The target is an MliC family protein from Burkholderiales.

Target sequence: MRRPGRAGAAGACAHSGPAATAPERVVRYACDRGETLEVRYRSHPDVAVLSYHGQRFELPIQPSGSGFAYGDGRHNLRGKGDALTLEVGRMVPLQCTAQP

Starting antibody Fv, with heavy (H:) and light (L:) chains each numbered sequentially: VH: DVQLQESGPSLVKPSQTLSLTCSVTGDSGSSLPWSWIRKFPGNRLEYMGYVYTDGDTYYNPSLKSRISITRDTSKNQYYLDLNSVTTEDTATYYCANISGDYWGQGTLVTVSA VL: DIVLTQSPATLSVTPGNSVSLSCRASQSIGNYLHWYQQKSHESPRLLIKFASTLESGIPSRFSGSGSGTDFTLSINSVETEDFGMYFCQQGFKLPITFGGGTKLEIK

Computed backbone of the complex, before any changes:
Amino acid sequence: MRRPGRAGAAGACAHSGPAATAPERVVRYACDRGETLEVRYRSHPDVAVLSYHGQRFELPIQPSGSGFAYGDGRHNLRGKGDALTLEVGRMVPLQCTAQP
Amino acid sequence: DVQLQESGPSLVKPSQTLSLTCSVTGDSGSSLPWSWIRKFPGNRLEYMGYVYTDGDTYYNPSLKSRISITRDTSKNQYYLDLNSVTTEDTATYYCANISGDYWGQGTLVTVSA
Amino acid sequence: DIVLTQSPATLSVTPGNSVSLSCRASQSIGNYLHWYQQKSHESPRLLIKFASTLESGIPSRFSGSGSGTDFTLSINSVETEDFGMYFCQQGFKLPITFGGGTKLEIK
């Protein structure tokens, strides 16, 4: 059969599954232009879940020389320390600072 | 493919409100905002502002007291209202996605007595 | 507002020759500089994004270079369909602004 060792009990529910076993860090950001962002950082797999203008995007980790980077080609998060830059397509990038 | 089409009057009298509609078809359910951009006679381009599907907006400060950009997500339409127009508002008006990857065909609006 | 100054205003070229178009920003904009082509009675068409990245479907004879304040669009071996207007656009700060354009015309 096609299932890799487990019978297909997977995924009948929209929110259930292995992601619940990965640690998750939720960070809220204050940004320029009066915007706020919420990013959920997960591991295994390493992804960032971005909430932006009423939608959610799961962004895979990307190579970074310094700090961290996540993106899906259209939405790109880059950060170091408390600083985060969000690029969405070719829109003016959003500069953000993590909140306590 | 995403397609954008501007519609509205081609002639508006001074002091009136210029009202345009951008109709979007295709893959348009993204988080990206939709913009209005105009091109004056003489080829000068001006970014007017944008609206996100959740209604959040930005207006160029040069226009902020006169401009309103709104949307109707059920119709996938985006609207430009420019109040108190003068002959200097004569231009070709474009709707475009966030970054100008997709542009409408443009509609010439002439402001004339 | 960030001012983009394009030069020359008009550039006459014989097909087959190569040209360079200049865009200078009034302050550093990193690589947030994009190039458009607009032919008569058409909408603008994105050519180059982020100073040097060729948009999908654009011929490889187009290339972009520069960062900060000085940017160049190059067209290697100009073809007849390349004549028209060229605009640079900054995406670094709101409001988004455009250069005044360079007209590329047949010599």

Every structure and binding outcome here is a computed prediction, not a measurement.

## Mutant 1: H:33, H:56 and H:98

With methionine in place of both H:Pro33 and H:Ile98, and leucine in place of H:Asp56, predicted affinity increases. Both methionines keep their predecessors' packing against target Met91, and H:Met98, in CDR-H3, adds backbone hydrogen bonding to target Arg90. H:Leu56 still lies against target His53 but removes a negative charge near target Glu35. Any of these could help, and all three substitutions pass into the current lead.

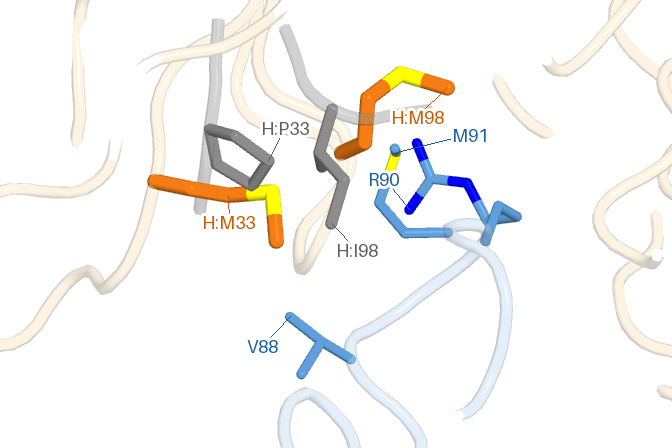
Methionines replace H:Ile98 and H:Pro33 near target Val88, Arg90 and Met91, with old side chains gray, new ones orange and target residues blue. Only one of the repeated predictions is pictured each time, with dashes for its possible hydrogen bonds; the discussion ignores those that don't recur across predictions.

## Mutant 2: L:92

Leucine in place of L:Phe92 leaves predicted affinity about the same. The phenylalanine only grazes target Val92, and the leucine brushes Val92 and Pro93, so this CDR-L3 side chain probably contributes little. The lead stands.

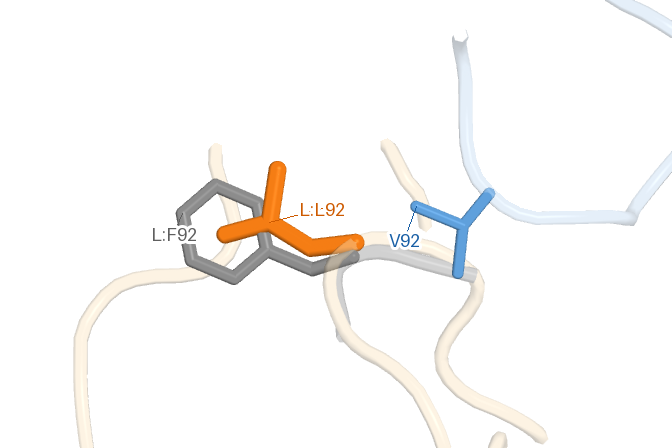
Leucine replaces L:Phe92 beside target Val92.

## Mutant 3: H:56, H:99 and L:91

Aspartate in place of H:Leu56, proline in place of H:Ser99 and serine in place of L:Gly91 give a predicted loss. The proline trades a hydrogen bond to target Arg74 for broader packing and a backbone bond to target Arg90, while neighboring H:Met98 loses its bonding to Arg90. L:Ser91 presses on target Arg90 and Met91, which glycine only skims, and H:Asp56 stays against target His53. Proline's rigidity may disturb CDR-H3, but its effect is not isolated.

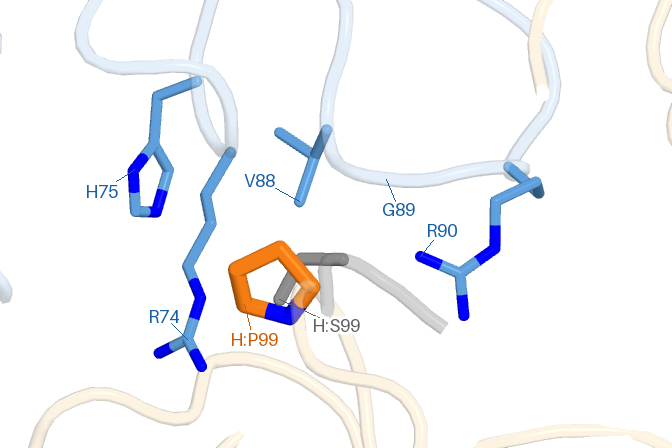
Proline replaces H:Ser99 near target Arg74, His75, Val88 and Arg90.

## Mutant 4: H:52

The mutant with methionine in place of H:Tyr52 is predicted to bind more tightly. This CDR-H2 position keeps its packing against target Tyr52 and His53 but gives up a hydrogen bond to the former. Elsewhere, H:Ser30 and H:Thr53 gain hydrogen bonds to target His75 and Gln55, respectively, and the salt bridge from H:Asp101 to target Arg90 disappears. A flexible side chain may settle against the target's rings better than tyrosine does. This becomes the current lead.

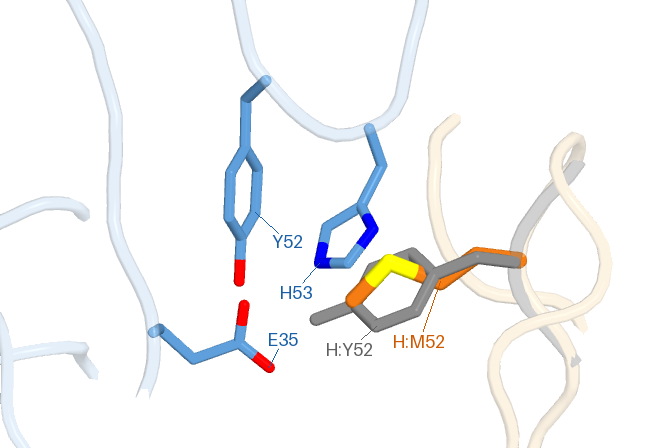
Methionine replaces H:Tyr52 near target Glu35, Tyr52 and His53.

## Mutant 5: L:91

With leucine in place of L:Gly91, predicted affinity decreases sharply. The antibody adopts a different pose, with a backbone hydrogen bond from L:Leu91 to target Arg33. Glycine sits just within reach of the target loop from Arg90 to Pro93, which suggests there is little room for a bulky side chain.

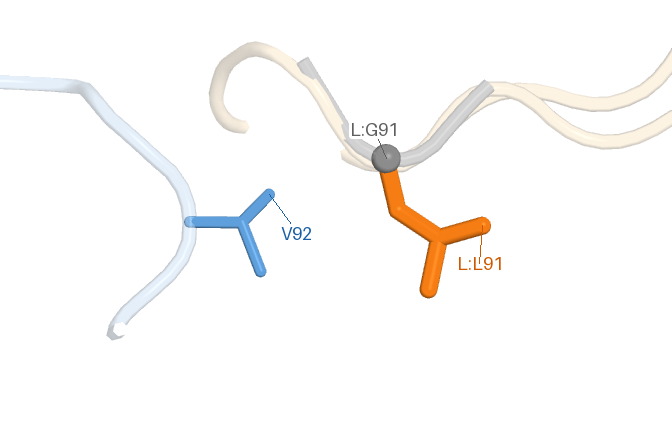
Leucine replaces L:Gly91 near target Val92, with the old binder laid onto the new pose.

## Mutant 6: L:34

Aspartate in place of L:His34 brings a large predicted loss. The histidine, in CDR-L1, packs against target Arg90. An acid might seem a natural partner for arginine, yet the mutant cannot be placed reliably on the target, so there are no new contacts to explain the result. Losing the ring or burying a charge may be responsible.

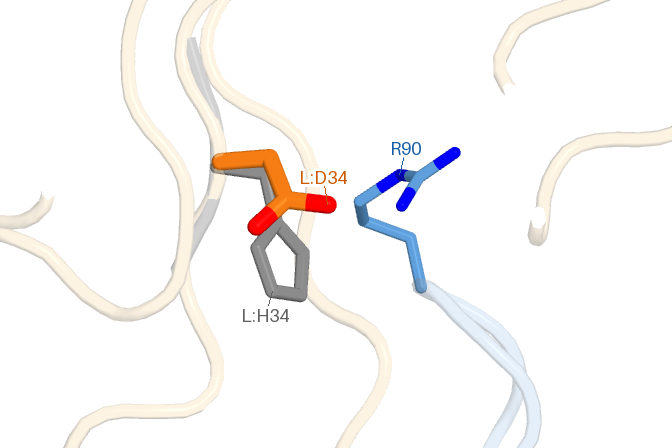
Aspartate replaces L:His34 beside target Arg90, with the mutant laid onto the earlier pose.

## Mutant 7: H:98, H:102 and L:91

A mutant with asparagine in place of H:Met98, aspartate in place of H:Tyr102 and leucine in place of L:Gly91 underperforms badly in silico. H:Asn98 loses methionine's contacts with target Arg90 and Met91. H:Asp102 makes no lasting contact, whereas tyrosine both packs against and hydrogen-bonds to target Arg74. L:Leu91 now rests on Arg90, but it is already costly alone, so the heavy-chain share of the loss is uncertain.

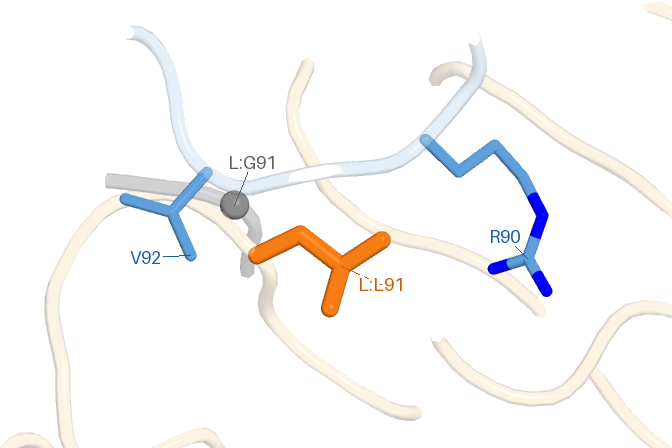
Leucine replaces L:Gly91 near target Arg90 and Val92.

## Mutant 8: H:30, H:56 and L:91

Predicted affinity decreases with arginine in place of H:Ser30, isoleucine in place of H:Leu56 and asparagine in place of L:Gly91. The arginine gives up serine's hydrogen bonds to target Arg74 and His75, while isoleucine keeps the packing on target His53. L:Asn91 packs along target Arg90 to Val92 and hydrogen-bonds to the backbone of Met91. These added contacts bring no net benefit, perhaps because the side chain crowds the loop.

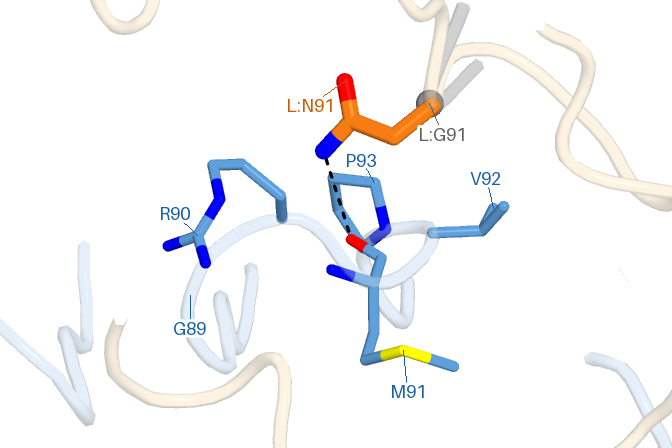
Asparagine replaces L:Gly91 along the target loop from Gly89 to Pro93.

## Mutant 9: H:53, H:54 and L:91

With isoleucine in place of H:Thr53, glutamate in place of H:Asp54 and aspartate in place of L:Gly91, the antibody is predicted to bind far more weakly. No dependable pose emerges. In the current lead, H:Thr53 hydrogen-bonds to target Gln55, and H:Asp54 to target His53. Isoleucine lacks the hydroxyl, glutamate changes the acid's reach, and aspartate puts charge into a seemingly tight space. Their effects cannot be separated.

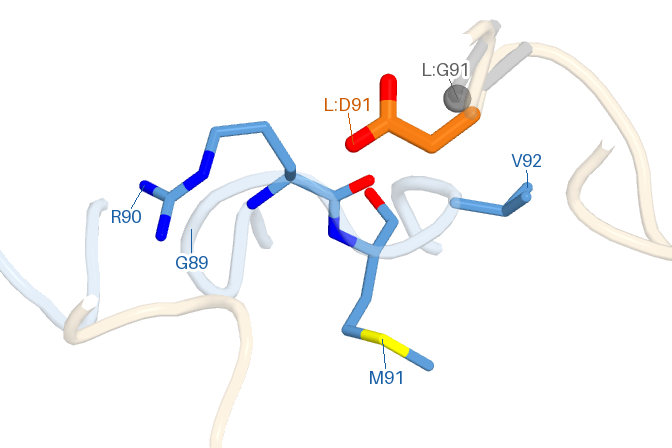
Aspartate replaces L:Gly91 near target Gly89 to Val92, with the mutant laid onto the earlier pose.

## Mutant 10: H:30

Aspartate in place of H:Ser30 makes no appreciable difference to predicted affinity. The hydrogen bond to target Arg74 becomes a salt bridge, and the backbone bond to target His75 remains. The cost of stripping water from the charges may offset their attraction. The lead is unchanged.

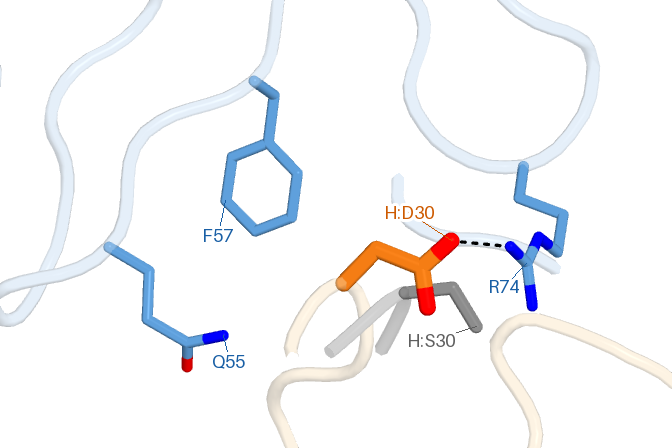
Aspartate replaces H:Ser30 near target Gln55, Phe57 and Arg74.

## Mutant 11: H:30, H:56 and L:32

Arginine in place of H:Ser30, asparagine in place of H:Leu56 and leucine in place of L:Tyr32 give a predicted gain. H:Arg30 hydrogen-bonds to the backbone of target Arg56, replacing serine's bonds to Arg74 and His75. H:Asn56 keeps the contact with target His53 and stays uncharged. L:Leu32 loses tyrosine's hydrogen bond to target Arg78 but still packs on Pro93, and framework residue L:Tyr36 gains packing against target Arg90. All three substitutions are carried into the current lead.

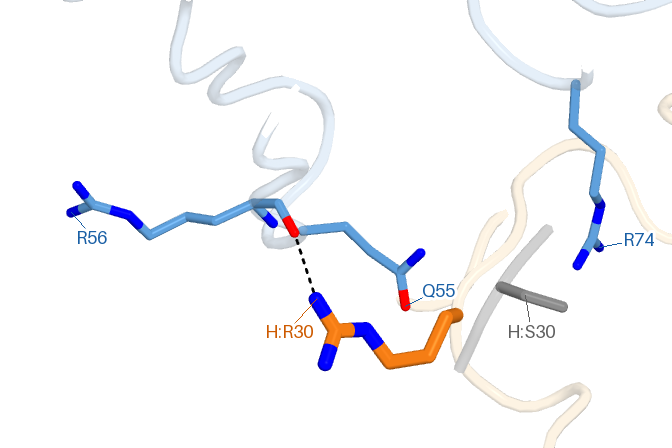
Arginine replaces H:Ser30 near target Gln55, Arg56 and Arg74.

## Mutant 12: H:30

Serine in place of H:Arg30 leaves predicted binding essentially level. The hydrogen bond moves from the backbone of target Arg56 back to target Arg74. The preceding gain therefore probably comes from H:Asn56, L:Leu32 or both. The lead keeps its arginine.

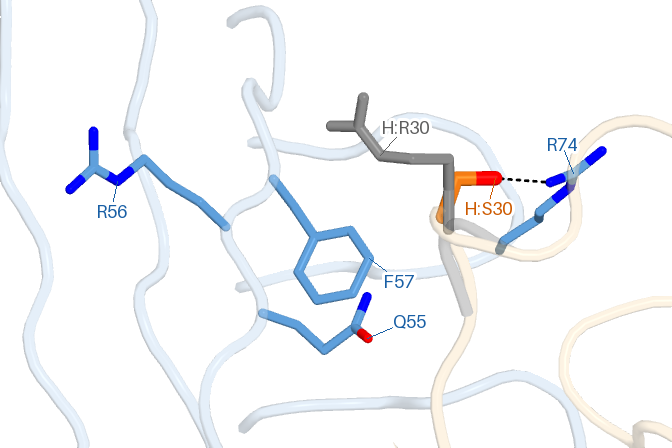
Serine replaces H:Arg30 near target Gln55, Arg56, Phe57 and Arg74.

## Mutant 13: H:31, H:32 and H:99

With aspartate in place of H:Ser31, phenylalanine in place of H:Leu32 and proline in place of H:Ser99, predicted affinity decreases steeply. Both serines' hydrogen bonds to target Arg74 vanish, though proline packs against it. H:Ser31 and H:Thr53 also lose their hold on target Gln55. Phenylalanine touches the same target residues as leucine: Tyr52, Gln55, Phe57 and Val88. New salt bridges, from H:Arg30 to target Asp72 and from H:Asp101 to target Arg90, apparently fail to make up for the disrupted polar contacts.

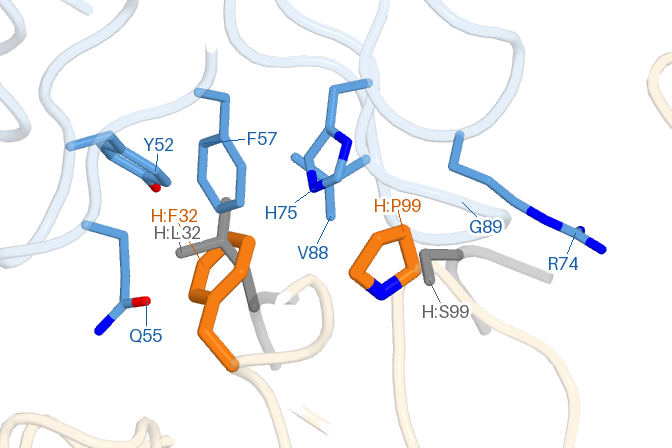
Phenylalanine replaces H:Leu32 and proline replaces H:Ser99 near target Tyr52, Gln55, Phe57, Arg74 and Val88.

## Mutant 14: H:52, H:56 and H:98

Tyrosine in place of H:Met52, aspartate in place of H:Asn56 and lysine in place of H:Met98 produce a large predicted loss. The tyrosine regains its hydrogen bond to target Tyr52 but undoes a favorable substitution. H:Asp56 sits near target Glu35 and H:Lys98 near target Arg74, so both probably meet repulsion. The lysine also lacks methionine's contacts with target Arg90 and Met91.

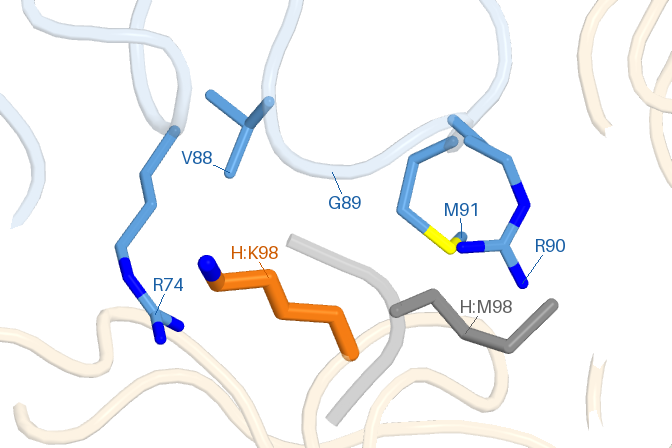
Lysine replaces H:Met98 near target Arg74, Val88, Arg90 and Met91.

## Mutant 15: H:52, H:56 and H:98

The mutant with tyrosine in place of H:Met52, aspartate in place of H:Asn56 and isoleucine in place of H:Met98 is predicted to bind much more weakly. H:Tyr52 and H:Asp56 behave as in the previous mutant. Isoleucine packs on target Met91, but backbone bonding to target Arg90 is lost here and at H:Gly100, even as H:Ser99 and H:Asp101 pick up that arginine. Since this mutant lacks the lysine, repulsion at H:98 is unlikely to be the whole explanation for the previous loss.

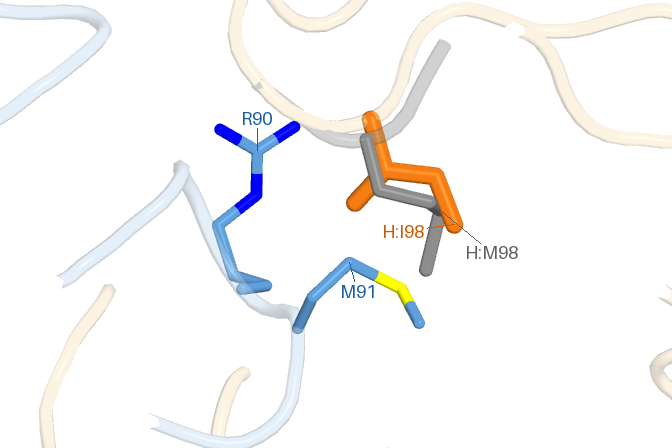
Isoleucine replaces H:Met98 beside target Arg90 and Met91.

## The final design

Mutant 11 is the best overall and far outperforms the starting antibody in silico, with a confidently modelled interface. It carries H:Arg30, H:Met33, H:Met52, H:Asn56, H:Met98 and L:Leu32.

Final sequence: VH: DVQLQESGPSLVKPSQTLSLTCSVTGDSGRSLMWSWIRKFPGNRLEYMGYVMTDGNTYYNPSLKSRISITRDTSKNQYYLDLNSVTTEDTATYYCANMSGDYWGQGTLVTVSA VL: DIVLTQSPATLSVTPGNSVSLSCRASQSIGNLLHWYQQKSHESPRLLIKFASTLESGIPSRFSGSGSGTDFTLSINSVETEDFGMYFCQQGFKLPITFGGGTKLEIK

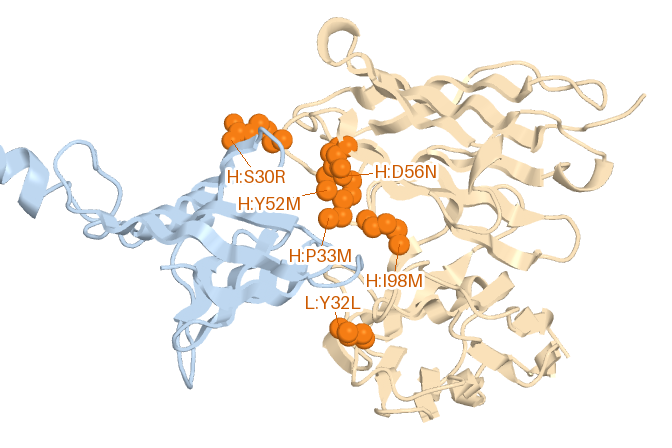
The final complex shows the target in pale blue, the binder in pale orange and side chains that differ from the start as orange spheres.

## What the target wants

The predictions favor a close fit around target Arg90 and Met91. The arginine is held by the backbone of H:Met98 and H:Gly100, together with L:His34, L:Tyr36, L:Leu46 and L:Gln89. Met91 meets methionines at H:33 and H:98 and tyrosines at H:47 and H:50. L:91 fares best as glycine.

On the target's neighboring surface, the predictions favor leucine at H:32 against Tyr52, Phe57 and Val88, methionine at H:52 against Tyr52 and His53, and an uncharged residue at H:56 near Glu35. Short polar side chains at H:31, H:53, H:54 and H:99 supply hydrogen bonds to target His53, Gln55 and Arg74, although these positions are varied only in combination. H:30 and L:92 tolerate the alternatives tried.

The predictions argue against bulk at L:91 and aspartate at L:34 and, less directly, against proline at H:99 and like charges near target Glu35 or Arg74. An extra salt bridge or hydrogen bond does not by itself ensure a predicted gain.